The starting design was an antibody Fv set against a largely helical face of an anti-sigma factor antagonist from Actinoplanes aureus.

Target: MPAGIGATAIATVTEDRSDVAVLHLRGELDADTAPQLQATLSQLLERPVPRIVVDLTALKFCDSVGLSALITSRQVILARGGWLRLAGANPFLAALLDTVGLSTYFPTFPSVAAALDA

Starting Fv: VH: DVQLQESGPSLVKPSQTLSLTCSVTGDSITQYLWSWIRKFPGNRLEYMGYVLSSLFGGYNPSLKSRISITRDTSKNQYYLDLNSVTTEDTATYYCANELGDYWGQGTLVTVSA VL: DIVLTQSPATLSVTPGNSVSLSCRASQSVYYALHWYQQKSHESPRLLIKARDIRASGIPSRFSGSGSGTDFTLSINSVETEDFGMYFCQQAYLQPQTFGGGTKLEIK

Numbering runs sequentially along each chain, not by an antibody convention, and residues without a VH or VL label belong to the target. CDR-H2 covered a hydrophobic patch formed by Leu67, Ile71, Val100 and Leu102. From CDR-H3, VH Glu98 reached Arg74, Gln75 and Tyr105. CDR-L1 lay along the helix bearing Ser42, and CDR-L2 gathered around Arg80. All structures here, and all reported gains, losses and neutral effects, are computational estimates rather than measurements.

The first mutant combined VH Tyr32→Lys, at a position with no steady contact, and VL Gln96→Tyr, where the glutamine grazed Gln75. Under these edits, predicted binding was better, and the mutant became the working design. VL Tyr96 rested against Thr72 and hydrogen-bonded to Gln75, while VH Lys32 stayed clear of the target. The tyrosine's longer reach is the likelier explanation, though the edits were not separated.

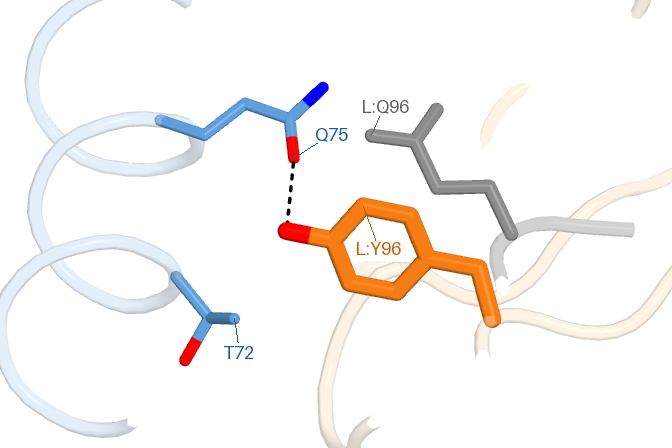
VL Gln96→Tyr beside Thr72 and Gln75, with the old side chain gray, the new one orange and target residues blue. Throughout, dashed lines are the polar contacts of just the one model drawn; the text goes by what most predictions agree on, which may be fewer bonds.

Next came VL Tyr30→Trp, VL Arg51→Gly and VL Tyr92→Thr. The old residues had, respectively, lain against Ala39 and Ser42, sat near the like-charged Arg80, and held Gln38 through packing and a backbone hydrogen bond. The changes greatly decreased predicted affinity. VL Trp30 hydrogen-bonded to Ser42, but VL Thr92 let go of Gln38 and VL Tyr31 lost Leu45. Loosening along this helix may have outweighed any relief from removing the arginine.

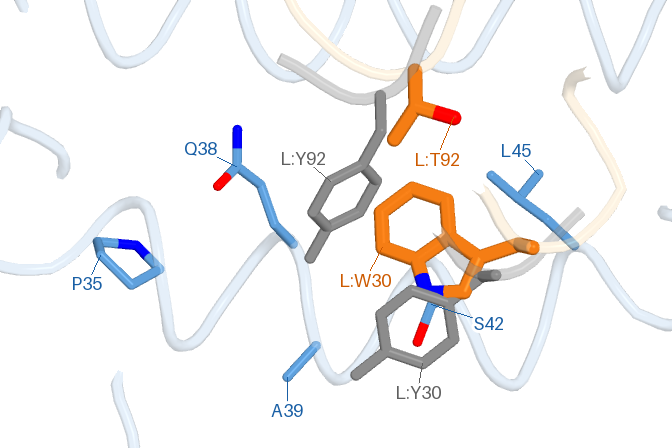
VL Tyr30→Trp and VL Tyr92→Thr with Pro35, Gln38, Ala39, Ser42 and Leu45.

VH Tyr50→Glu and VH Ser53→Phe replaced a ring that skimmed Ser68 and Ile71 and a serine that hydrogen-bonded to the Val100 backbone. Once they were made, the modelled interaction was badly undermined. VH Phe53 met Leu102 but forfeited the hydrogen bond, and VH Glu50 found no partner. Both the lost bond and an unpaired charge beside a hydrophobic patch could have been costly.

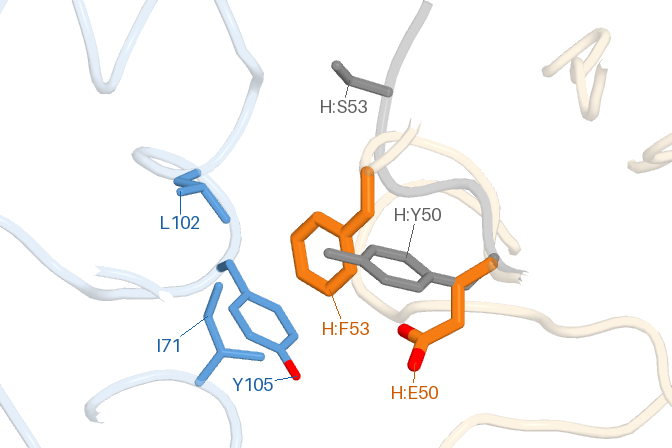
VH Ser53→Phe and VH Tyr50→Glu near Ile71, Leu102 and Tyr105, with the old binder superposed on the new pose.

VL Tyr30→Val and VL Tyr96→Met exchanged the ring over Ala39 and Ser42 and the ring engaging Thr72 and Gln75. Of the two designs, the working design was the better predicted binder. Both new side chains only brushed the target, and the hydrogen bond to Gln75 disappeared. Neither seemed able to match a tyrosine's broad face and hydroxyl.

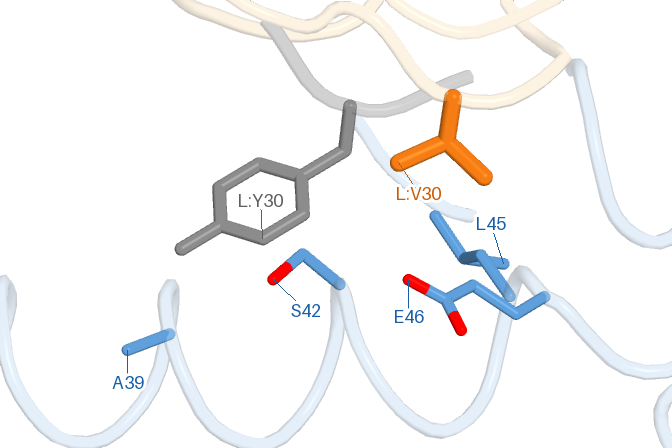
VL Tyr30→Val with Ala39, Ser42, Leu45 and Glu46.

VH Glu98→Asp and VL Asp52→Ser altered the salt-bridge partners of Arg74 and Arg80, respectively; the glutamate also hydrogen-bonded to Gln75 and Tyr105. Computed binding was far worse. VH Asp98 kept only a backbone hydrogen bond with Gln75, and VL Ser52 made no lasting contact. Aspartate was probably too short for its site, while serine had no charge to offer.

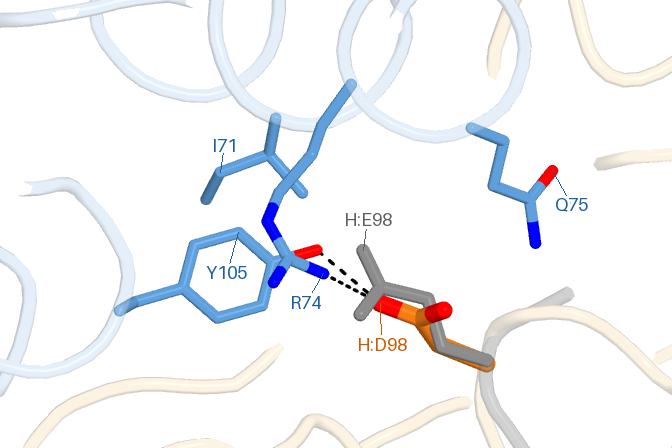
VH Glu98→Asp with Ile71, Arg74, Gln75 and Tyr105.

Another mutant paired VH Leu52→Asp, where the leucine nestled among Ile71, Leu102 and Tyr105, with VL Tyr30→Arg, over Ala39 and Ser42. Expected affinity decreased. VH Asp52 hydrogen-bonded to Tyr105 and VL Arg30 formed a salt bridge with Glu46, but the aspartate lost Ile71 and Leu102, and VH Ser53 lost its bond to Val100. The new polar contacts apparently did not repay placing a charge on that greasy surface.

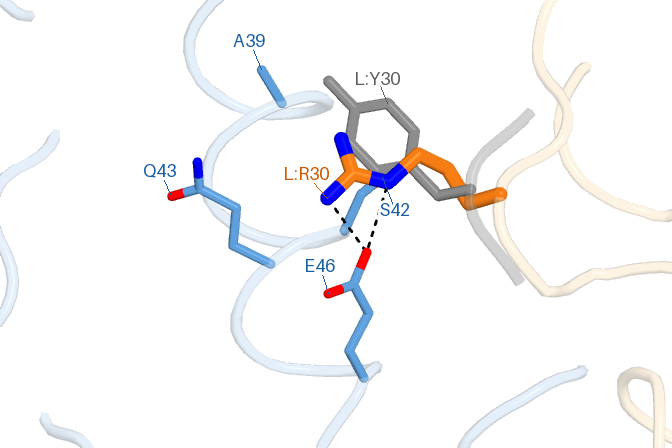
VL Tyr30→Arg with Ala39, Ser42, Gln43 and Glu46.

VH Leu55→Tyr, VH Phe56→Ser and VH Leu99→Val came together. The leucines had lightly touched Thr99 and Gln75, respectively, while the phenylalanine spanned Ser64, Leu67, Ile71 and Val100. The predicted interaction was greatly weakened. VH Tyr55 settled against Thr99 and VH Val99 still grazed Gln75, but VH Ser56 retained only Val100. Uncovering the hydrophobic patch was probably the main cost.

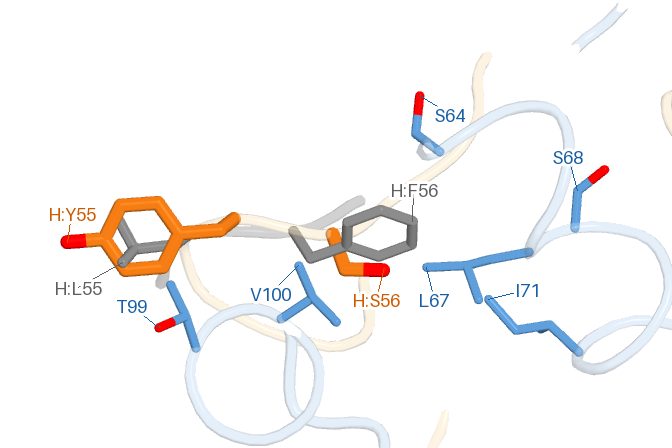
VH Phe56→Ser and VH Leu55→Tyr with Ser64, Leu67, Ser68, Ile71, Thr99 and Val100.

VH Glu98→Arg reversed the charge facing Arg74, Gln75 and Tyr105, and VL Lys49→Arg changed a framework residue resting on Ala79. The working design was by far the better predicted binder. The mutant could not be placed on the target with confidence, so its contacts could not be read. Repulsion from Arg74 is plausible, but the framework edit may also have contributed.

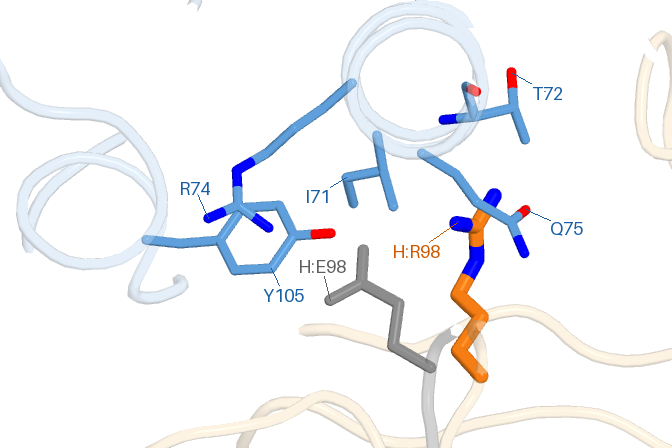
VH Glu98→Arg near Ile71, Thr72, Arg74, Gln75 and Tyr105, with the mutant superposed on the earlier design's pose.

VL Tyr30→Ile, over Ala39 and Ser42, was tried with VL Asp52→Glu, which lengthened the acid paired with Arg80. Under these edits, modelled binding was worse. The salt bridge survived, but VL Ile30 contacted Leu45 instead, and VL Tyr92 traded its hold on Gln38 for a hydrogen bond to Ser42. That rearrangement looks a likelier cause than the longer acid.

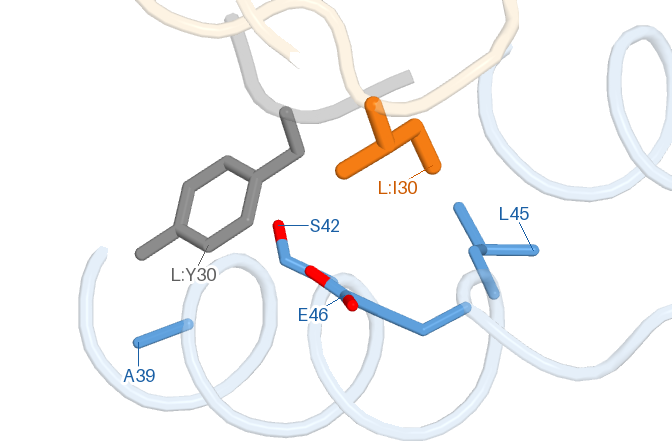
VL Tyr30→Ile with Ala39, Ser42, Leu45 and Glu46.

VL Ala32→Gly and VL Ile53→Val trimmed a residue lying against Val76 and one skimming Ala79 and Arg80. The changes increased predicted affinity, and both were carried into the working design. VL Gly32 drew away from Val76, VL Val53 sat against Arg80, and VL Tyr31 gained a hydrogen bond to Glu46. Smaller side chains may have let the loops settle more comfortably.

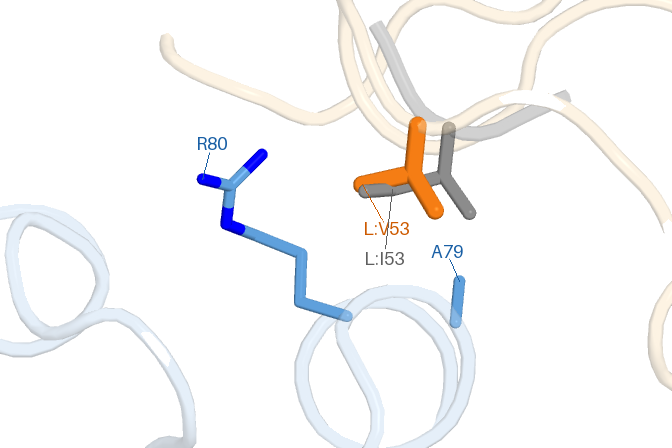
VL Ile53→Val with Ala79 and Arg80.

VL Tyr30→His and VL Lys49→Arg revisited the ring over Ala39 and Ser42 and the lysine on Ala79. The computed interaction was severely undermined. VL His30 kept Ser42 but lost Ala39, while VL Arg49 still touched Ala79. Such modest contact changes do not explain so large a drop.

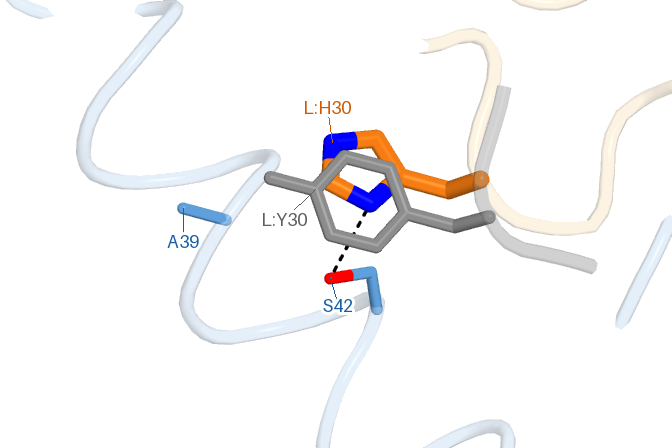
VL Tyr30→His with Ala39 and Ser42.

The next mutant carried VH Gln31→Gly, VH Leu52→Ile and VH Leu55→Arg. The glutamine had touched Thr104; VH Leu52 had met Ile71, Leu102 and Tyr105; and VH Leu55 had covered Thr99 and Val100. The mutant was the better predicted binder and became the working design. VH Ile52 kept the leucine's partners, VH Arg55 retained Val100, and VH Gly31 only grazed Thr104 and Tyr105. The hydrophobic cover was preserved, but the contacts offer no clear reason for the gain.

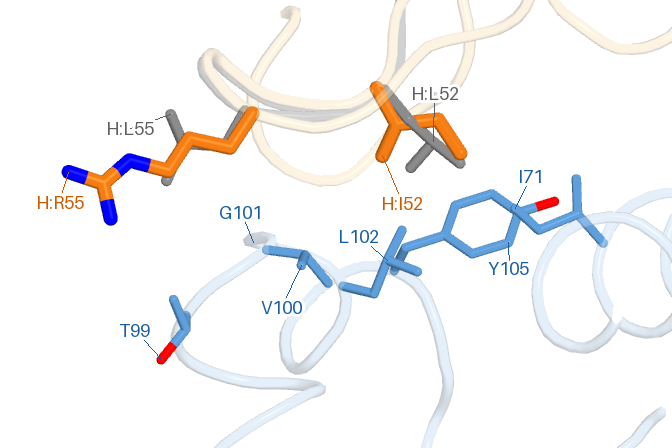
VH Leu52→Ile and VH Leu55→Arg with Ile71, Thr99, Val100, Gly101, Leu102 and Tyr105.

VH Phe56→Tyr added a hydroxyl to the ring covering Ser64 and the hydrophobic patch, and VH Leu99→Phe enlarged a residue against Gln75. Predicted binding was essentially unaffected, and neither edit was kept. VH Tyr56 lost Ser64 but still covered the patch, while VH Phe99 additionally reached Leu78. Both sites seemed to tolerate these rings, unless opposing effects cancelled.

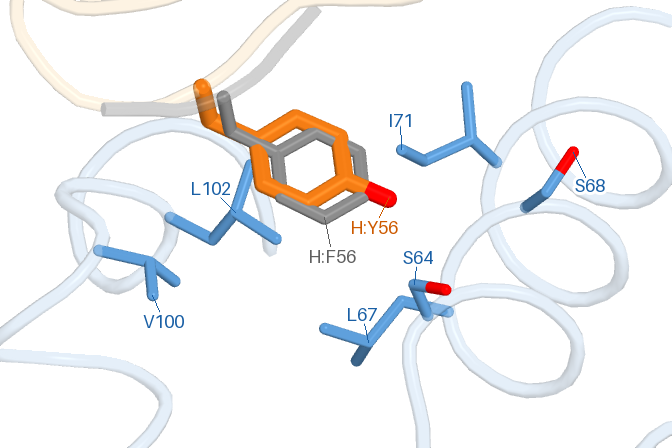
VH Phe56→Tyr with Ser64, Leu67, Ser68, Ile71, Val100 and Leu102.

VH Tyr50→Thr shrank the residue skimming Ser68 and Ile71, and VL Asp52→Tyr replaced the acid paired with Arg80. Together they sharply decreased expected affinity. VL Tyr52 lay against Arg80 and hydrogen-bonded to it, but without a salt bridge. VH Thr50 made no steady contact, and VH Ile52 lost Ile71 and Tyr105, hinting that VH Tyr50 had been supporting its neighbours.

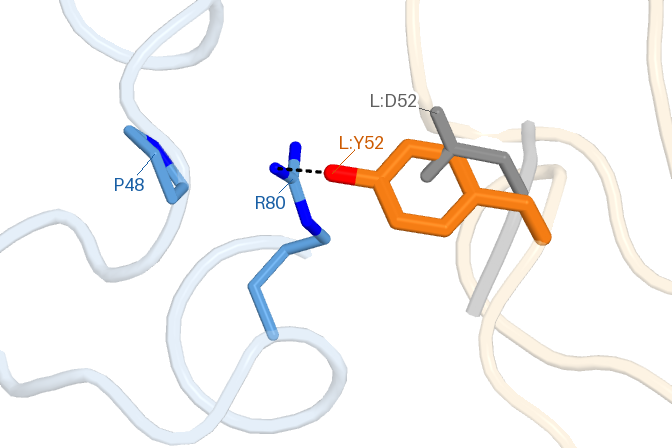
VL Asp52→Tyr with Pro48 and Arg80.

VH Tyr50→Ala, VL Tyr30→Leu and VL Tyr96→Thr removed the rings near Ser68 and Ile71, over Ala39 and Ser42, and against Thr72 and Gln75, respectively. The modelled interaction was weakened. VL Leu30 kept only Ser42, the other new residues lost touch with the target, and VL Tyr92 swapped its backbone hydrogen bond from Gln38 to Thr72. The smaller side chains probably left too much surface uncovered.

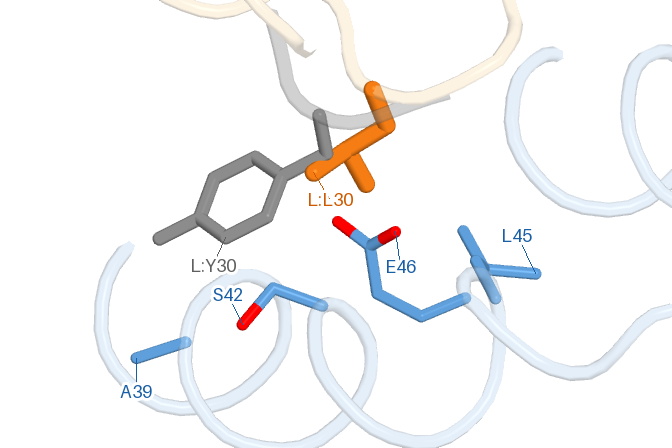
VL Tyr30→Leu with Ala39, Ser42, Leu45 and Glu46.

The best design overall carried VH Gln31→Gly, Tyr32→Lys, Leu52→Ile and Leu55→Arg, with VL Ala32→Gly, Ile53→Val and Gln96→Tyr. It was predicted to bind far better than the starting Fv, with a confidently modelled interface.

Final Fv: VH: DVQLQESGPSLVKPSQTLSLTCSVTGDSITGKLWSWIRKFPGNRLEYMGYVISSRFGGYNPSLKSRISITRDTSKNQYYLDLNSVTTEDTATYYCANELGDYWGQGTLVTVSA VL: DIVLTQSPATLSVTPGNSVSLSCRASQSVYYGLHWYQQKSHESPRLLIKARDVRASGIPSRFSGSGSGTDFTLSINSVETEDFGMYFCQQAYLQPYTFGGGTKLEIK

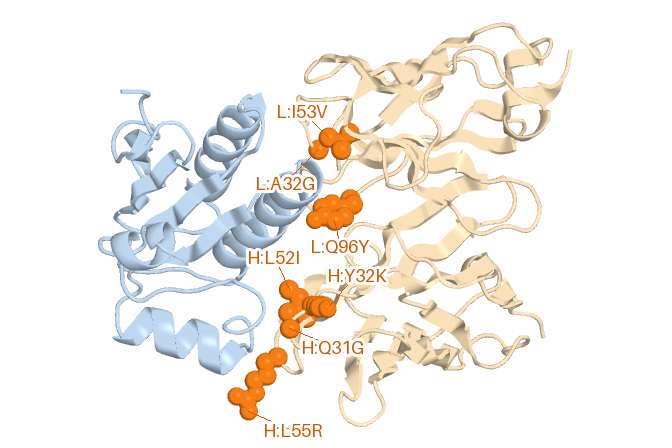
The final complex, with the target pale blue, the binder pale orange and side chains that differ from the start as orange spheres.

For this target, the predictions favor hydrophobic cover over Leu67, Ile71, Val100 and Leu102: leucine or isoleucine at VH 52 and an aromatic ring at VH 56, with VH Ser53 bonding to the Val100 backbone. They favor glutamate at VH 98, which held Gln75 and Tyr105 although its salt bridge to Arg74 was absent from the final model, and aspartate at VL 52 to pair with Arg80. Tyrosines suited the helical surfaces, with VL 30 over Ala39 and Ser42, VL 92 at Gln38, and VL 96 against Thr72 and Gln75. Small residues suited VL 32 and VL 53.

The predictions argue against putting acids beside the hydrophobic patch, shortening or reversing the charge at VH 98, neutralizing VL 52, replacing VH Tyr50 or VL Tyr30, and placing arginine at VL 49. Because every mutant combined edits, these preferences are inferences, firmest where different substitutions at one position pointed the same way.